Biochemist: A lone phenylalanine stands among the leucines of the N-terminal helix of our target, copper resistance protein CopC. The starting design is a 90-residue minibinder.

Target sequence: MNAVTLKKTFNALLLSSSLLLAANVAYGHEDAPQAPQHAGLVSEAASGHNAELSLAGGMLMVYVRDHEGAPIDSAGAQGEVTLLNGSAKQVLPLAPSGANSLMAQGAYQAVAGSKAVLKLTLPGKSAELFRFVLP

Starting binder: SRLTDLKNEAEIQKIIFNHPVELVENFSAARIELARAIWRASGLHDEDSIRLLEDTIEKFKEQARAAIRALKRQFMRKMRRIHREIRAAQ

Predicted structure:
Amino acid sequence: MNAVTLKKTFNALLLSSSLLLAANVAYGHEDAPQAPQHAGLVSEAASGHNAELSLAGGMLMVYVRDHEGAPIDSAGAQGEVTLLNGSAKQVLPLAPSGANSLMAQGAYQAVAGSKAVLKLTLPGKSAELFRFVLP
Amino acid sequence: SRLTDLKNEAEIQKIIFNHPVELVENFSAARIELARAIWRASGLHDEDSIRLLEDTIEKFKEQARAAIRALKRQFMRKMRRIHREIRAAQ
């Protein structure tokens, strides 16, 4: 590689970042485009991924789907849900629990009107945020 | 209650701010490592090629700092508004 080619390569890298830095990073949506499949709340990330948060059965579950509603394998995924009850904040790590699901680790208390923020990292992907308002 | 909603909003804004800052920092670090790898693979070892690498890395850092400053300005505006509303609700 000669010096002219090295400089052109570096300039291309500099140009690529201007698109990222100008982009508005989308955070989770309160209104979901997809219907629930697990009696939960659905939120969409900027990527088009959908996450369904379910509290049925006394467990906090997250189910992940693509923009067309097809399940996304949760194997290798990492996740965390933050529950906000005004003065109370609960941070719950998630572990994959088969198929497209993740399950919260530990005890939690969910109160109507609380807010939840899911941070989900699929294998090889950047983390994504999803927002929910509990009924 | 309105006070509860305002406190929840404040915590959400902290999460919203910290997440994209982390993404900017990770992207900047990745570009720096990629630039170093490209330079090593180039076979160029002269002082001018080293200076080109160092200048490029500094430009990456400047871009990251500028993006983080913009995020901080938005965050601080939102937090000042929320804190005023919390004080008014007490």

How do they meet?

Structural biologist: All structures and outcomes here are computed, and none is measured experimentally. The early part of binder helix 1 crosses the target's strands near Leu84 and Lys115. Its later turns join a loop and helix 2 in holding the target's N-terminal helix around Phe10. Each variant is built on and compared with the best design so far, the incumbent.

Biochemist: What do Leu52Ile, Leu53Met and Phe60Trp do to the binder?

Structural biologist: Predicted affinity falls. In helix 2, both leucines touch target Phe10, and Phe60 meets target Leu13 and Leu14. Reshaping this hydrophobic surface may spoil the fit, but the variant cannot be placed reliably, so its contacts are unknown.

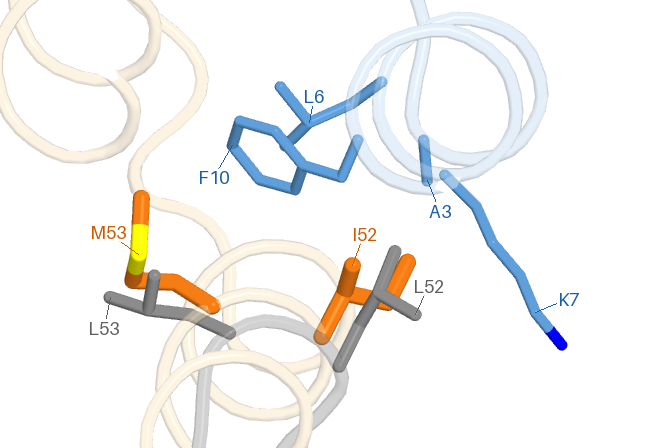
Leu52Ile and Leu53Met near target Leu6, Lys7 and Phe10, with old side chains gray, new ones orange and target residues blue. Only one of the repeated predictions is pictured each time, with dashes for its possible hydrogen bonds; a bond that most other predictions lack is treated as absent in the text.

Biochemist: And Asn8Asp alone?

Structural biologist: It is computed to be favorable and becomes the incumbent. Aspartate keeps this helix 1 position's hydrogen bond to the backbone of target Gly86 and adds a salt bridge to target Lys115, as does binder Asp5. The likely benefit is complementary charge with little change in shape.

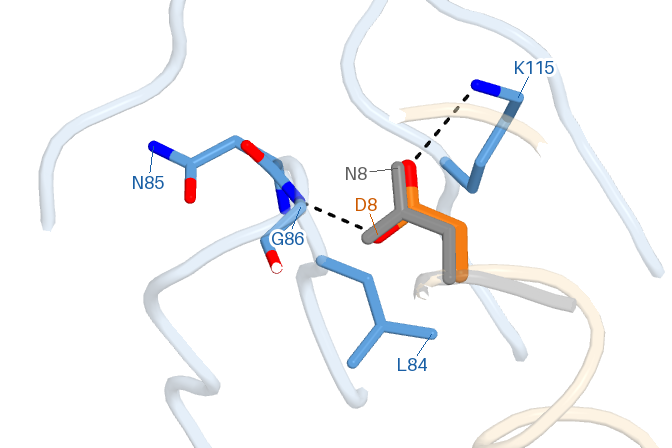
Asn8Asp beside target Leu84, Asn85, Gly86 and Lys115.

Biochemist: What about Glu11Phe, Leu23Ile and Arg31Phe?

Structural biologist: The modelled interaction gets much weaker. Position 11 loses target Leu84 and a salt bridge to Lys89, while 23 stays marginal. Position 31 trades a hydrogen bond to the backbone of target Leu13 for packing, and the binder shifts. Lost polar anchors may explain this.

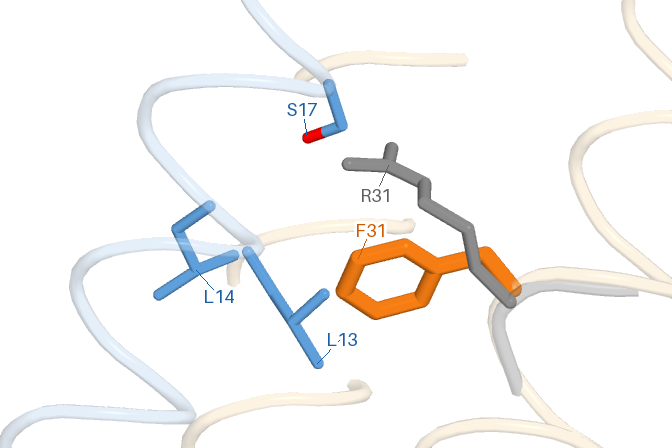
Arg31Phe near target Leu13, Leu14 and Ser17, with the old binder overlaid on the new pose.

Biochemist: Suppose we combine Asp8Met, Glu11Leu and Phe60Trp?

Structural biologist: That variant is far less likely to bind, by the model. It has no trustworthy placement to inspect. Removing the acids that pair with target Lys115 and Lys89 is a plausible cause, though the tryptophan's share cannot be separated.

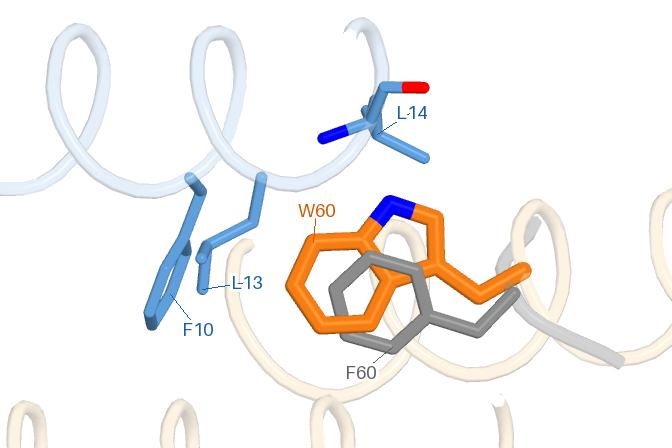
Phe60Trp overlaid on the earlier design's pose, beside target Phe10, Leu13 and Leu14.

Biochemist: How do Ala35Met, Thr56Trp and Gln63Val fare?

Structural biologist: Predicted affinity falls sharply. Methionine and tryptophan keep the contact with target Phe10 and also reach Leu13, but valine cannot make glutamine's hydrogen bonds to target Ser17 and the Leu14 backbone. Extra hydrophobic contact apparently does not guarantee a better fit.

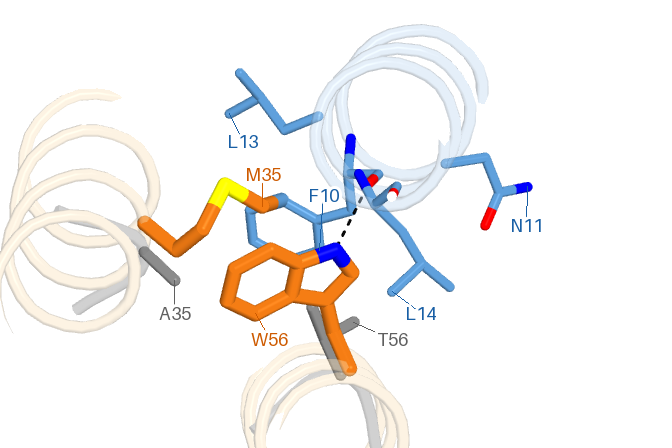
Thr56Trp and Ala35Met around target Phe10, Leu13 and Leu14.

Biochemist: And Ala35Trp with Leu52Glu and Gln63Ile?

Structural biologist: The predicted effect is negative. Tryptophan spreads from target Phe10 to Lys7 and Asn11, but position 52 lets go of target Leu6, Lys7 and Phe10, and 63 again loses its hydrogen bonds. A carboxylate probably suits the greasy patch at 52 poorly.

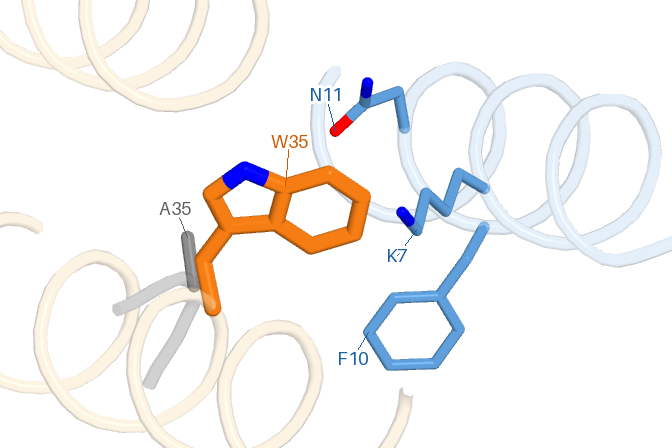
Ala35Trp beside target Lys7, Phe10 and Asn11.

Biochemist: What happens with Ile12His, Trp39Val and Ser42Trp?

Structural biologist: They are computed to be strongly unfavorable, with no dependable bound structure. In the incumbent, Ile12 nestles among target Leu84, Lys115, Val117 and Arg131, whereas binder Trp39 only grazes the target helix and Ser42 meets target Met1. I suspect the polar histidine, but it is not isolated.

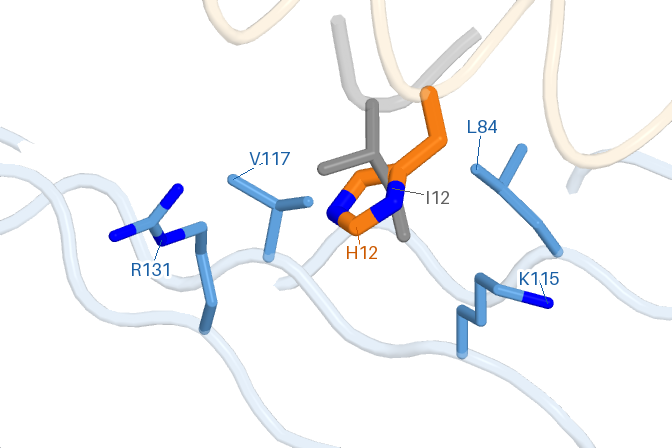
Ile12His among target Leu84, Lys115, Val117 and Arg131.

Biochemist: What does Glu22Gln do by itself?

Structural biologist: The modelled interaction gets weaker. Glutamate in helix 1 forms a salt bridge with target Lys119, while glutamine finds no lasting partner. Since their sizes are similar, the charge seems to be what matters.

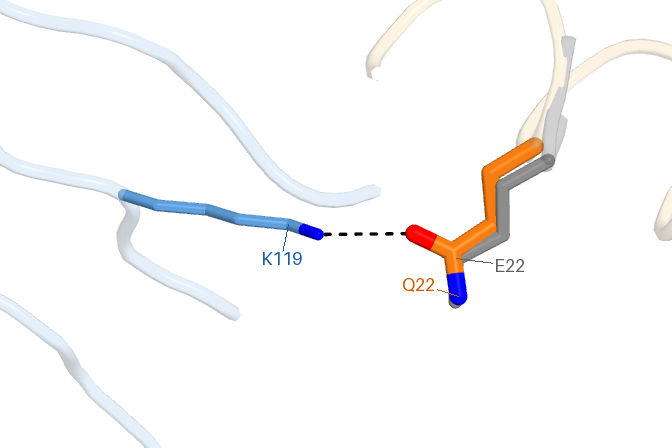
Glu22Gln near target Lys119.

Biochemist: How about Phe27His, Arg31Lys and Phe60Leu?

Structural biologist: Predicted affinity rises, and all three enter the incumbent. Where arginine bonds to the backbone of target Leu13, lysine lies against that residue and hydrogen-bonds to target Ser16 through both backbone and side chain. Position 27 loses steady contact, and binder Leu60 retains target Leu14. Lysine may suit the serine-rich stretch better, but the credit belongs to the set.

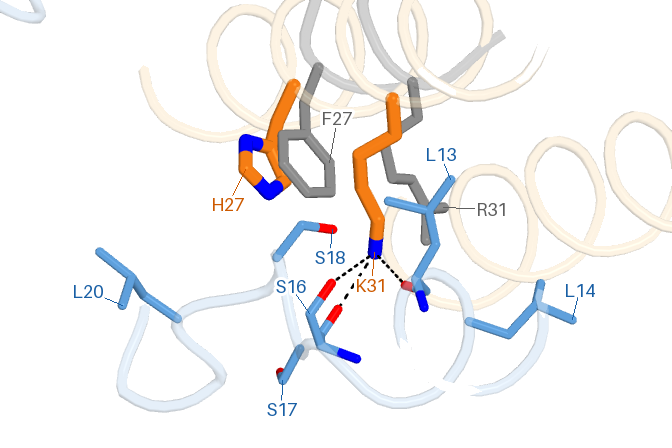
Arg31Lys and Phe27His along target Leu13, Ser16, Ser17 and Leu20.

Biochemist: And Pro20Asn, Ala41Gly and Lys72Tyr?

Structural biologist: The predicted effect is positive, making this the incumbent. The contacts do not explain it: none of these positions holds the target steadily before or after, and Asn20 merely brushes target Val25. Removing a proline might relax helix 1, but that is conjecture.

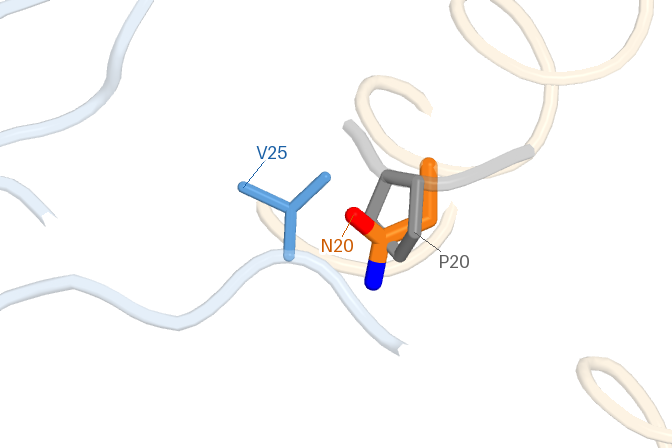
Pro20Asn near target Val25.

Biochemist: What comes of Asp8Leu, His27Phe and Lys31Leu?

Structural biologist: By the model, binding becomes much less likely. Phenylalanine extends its contact from target Leu20 to Ser17 and Leu21. However, position 8 forfeits its bonds to target Lys115 and Gly86, and 31 those to target Ser16 and Ser17. The polar losses probably outweigh the added packing.

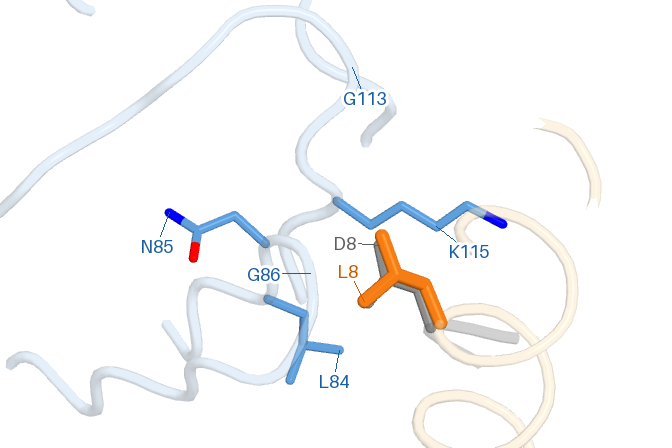
Asp8Leu beside target Leu84, Gly86 and Lys115.

Biochemist: Where do Glu11Gln, Ala35Val and Leu52Met leave us?

Structural biologist: Predicted affinity is about level, so the incumbent stays. Each keeps its target partners: Leu84 for position 11, Phe10 for 35, and Leu6, Lys7 and Phe10 for 52. These modest changes seem to preserve the fit.

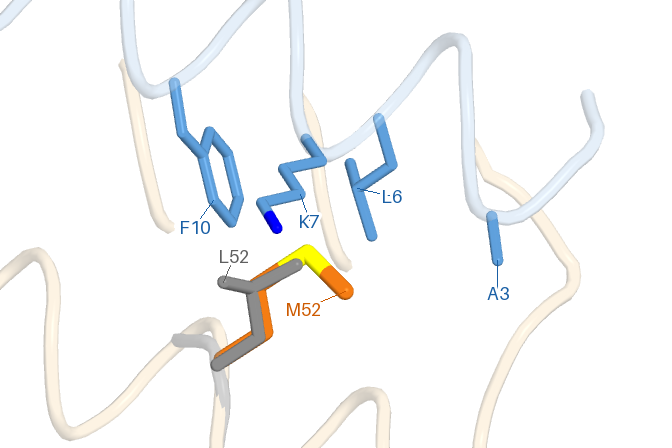
Leu52Met near target Leu6, Lys7 and Phe10.

Biochemist: What about Asp5Trp, Ser42Leu and Gln63Ile?

Structural biologist: The predicted effect is strongly negative. Tryptophan still touches target Lys115, but the salt bridges from binder positions 5 and 8 vanish, although Glu9 picks one up. Position 42 moves from target Met1 to Leu6, and 63 exchanges its hydrogen bonds for contact with target Leu21. Either polar loss could contribute.

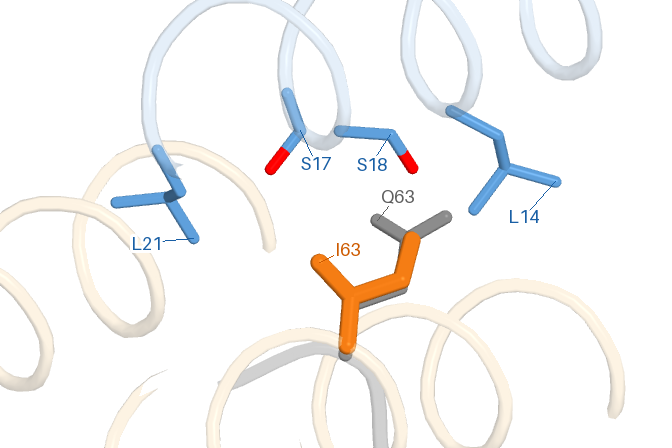
Gln63Ile near target Leu14, Ser17 and Leu21.

Biochemist: And Leu60Trp on its own?

Structural biologist: It is computed to be roughly neutral and is not kept. Tryptophan reaches target Leu13 as well as Leu14, while binder Lys31 loses its bonds to target Ser16, perhaps an even trade. This hints that the earlier Phe60Trp variants suffer from their other mutations, though the background differs.

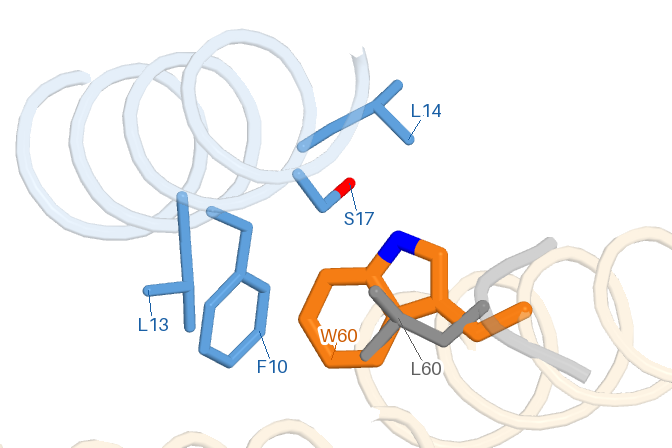
Leu60Trp beside target Phe10, Leu13, Leu14 and Ser17.

Biochemist: How does a variant with Leu23Ile, Lys31Leu and Leu71Asn compare?

Structural biologist: Its modelled interaction is weaker. Position 23 remains peripheral and 71 has no steady partner. Leucine at 31 touches target Ser17 but lacks lysine's hydrogen bonds, making it the likeliest cause at the interface.

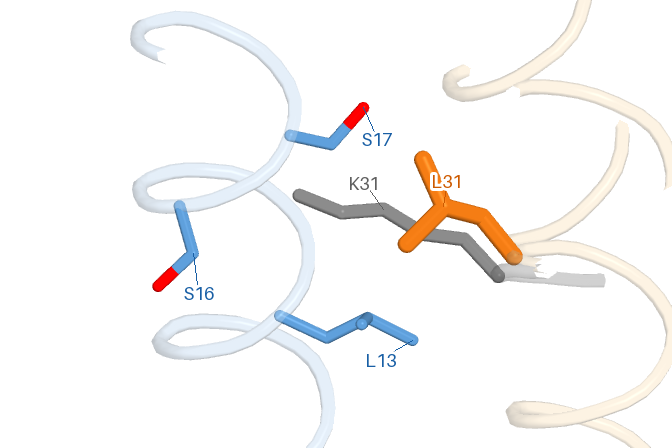
Lys31Leu near target Leu13, Ser16 and Ser17.

Biochemist: Then what of Lys31Asn, Leu52Trp and Leu60Val?

Structural biologist: Predicted affinity hardly changes, and the incumbent stands. Asparagine leaves the target serines for Leu14, valine moves from target Leu14 to Phe10, and tryptophan keeps the partners of binder Leu52. Lysine's hydrogen bonds therefore seem dispensable here, possibly because binder His27 and Leu34 gain contacts.

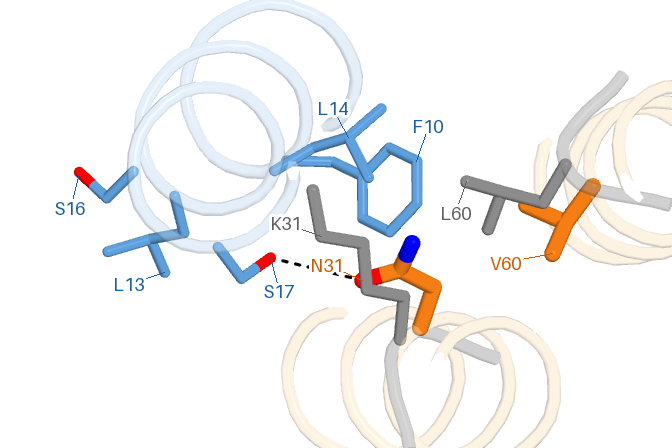
Lys31Asn and Leu60Val along target Phe10, Leu14, Ser16 and Ser17.

Biochemist: What follows from Ile12Trp, Leu34Val and Ala67Lys?

Structural biologist: Predicted affinity falls steeply. Position 12 loses target Leu84 and Lys115 and reaches Leu129, and the binder changes position. Residue 34 loses a faint contact with target Leu13, and 67 leaves target Leu21. Tryptophan may be too bulky for isoleucine's niche, though the other mutations could contribute.

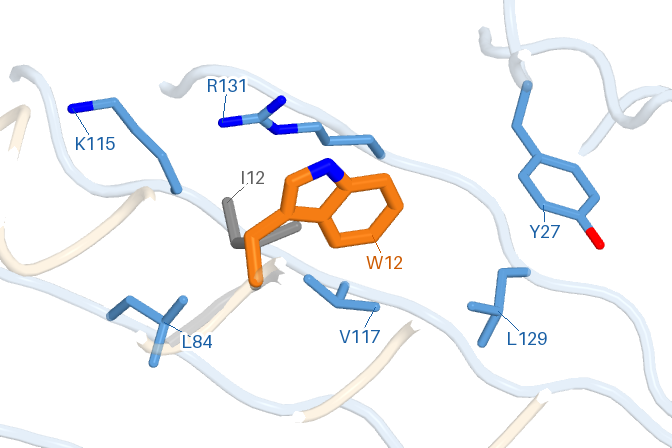
Ile12Trp among target Leu84, Val117, Leu129 and Arg131.

Biochemist: And Asp5Gln, Glu11Ile and Gln63Ser?

Structural biologist: Together they are computed to be unfavorable. Glutamine hydrogen-bonds to target Lys115, but binder Glu9 now supplies the salt bridge in place of positions 5 and 8. Isoleucine keeps target Leu84. Serine, probably too short, loses the bonds to target Leu14 and Ser17.

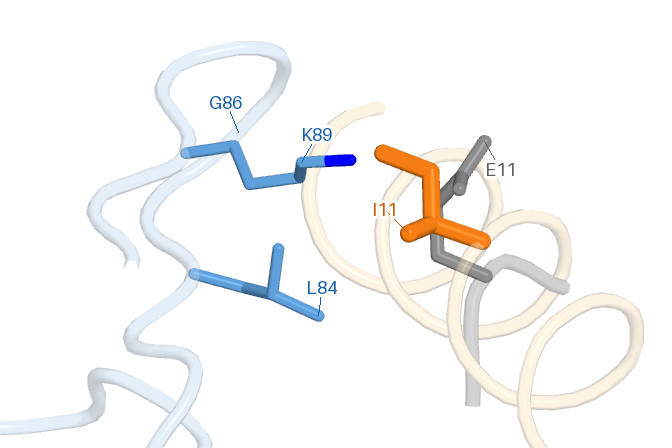
Glu11Ile near target Leu84, Gly86 and Lys89.

Biochemist: What does Leu52Tyr do?

Structural biologist: The variant is about as likely to bind, by the model, and is not adopted. Tyrosine loses target Leu6 but keeps Lys7 and Phe10, suggesting that there is room for a ring but no reward for one.

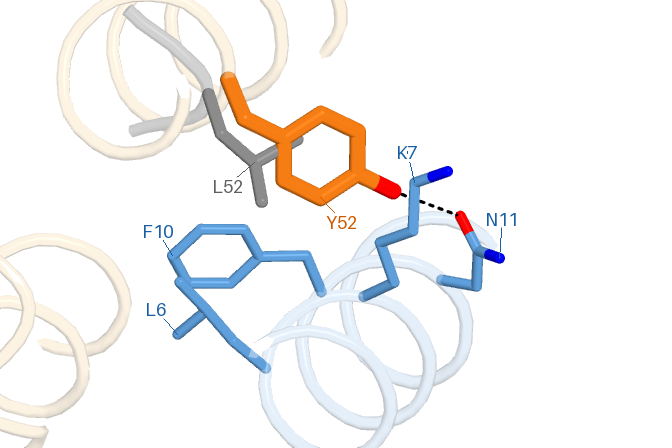
Leu52Tyr beside target Leu6, Lys7, Phe10 and Asn11.

Biochemist: Which design is best overall?

Structural biologist: The one carrying Asn8Asp, Pro20Asn, Phe27His, Arg31Lys, Ala41Gly, Phe60Leu and Lys72Tyr. Its modelled interaction is far stronger than the starting design's, and its interface is predicted with confidence.

Final binder: SRLTDLKDEAEIQKIIFNHNVELVENHSAAKIELARAIWRGSGLHDEDSIRLLEDTIEKLKEQARAAIRALYRQFMRKMRRIHREIRAAQ

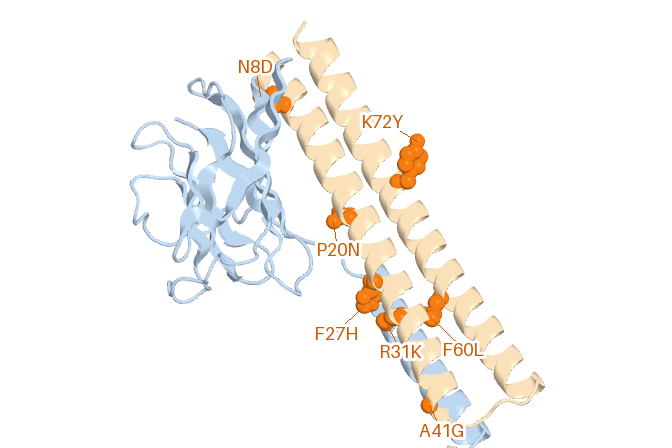
The whole final complex, with the target pale blue, the binder pale orange and side chains that differ from the start as orange spheres.

Biochemist: So what does this target want from a binder?

Structural biologist: Along the strands, the predictions favor acids at binder positions 8 and 22, facing target Lys115 and Lys119. Single mutations support both. With less certainty, they favor aspartate at 5, glutamate or glutamine at 11, and a compact hydrophobic residue such as isoleucine at 12.

Along the target helix, they favor nonpolar contact around Phe10 and Leu14, with a small residue at binder position 35 and some freedom of size at 52 and 60. Near the target serines, they favor a polar residue such as lysine at 31 and glutamine at 63.

They argue against hydrophobic replacements at 8, 11, 31 and 63, histidine or tryptophan at 12, and an acid at 52, although those warnings come from combined mutations. Overall, the predictions favor keeping charge pairs and hydrogen bonds around the hydrophobic patches over adding bulk.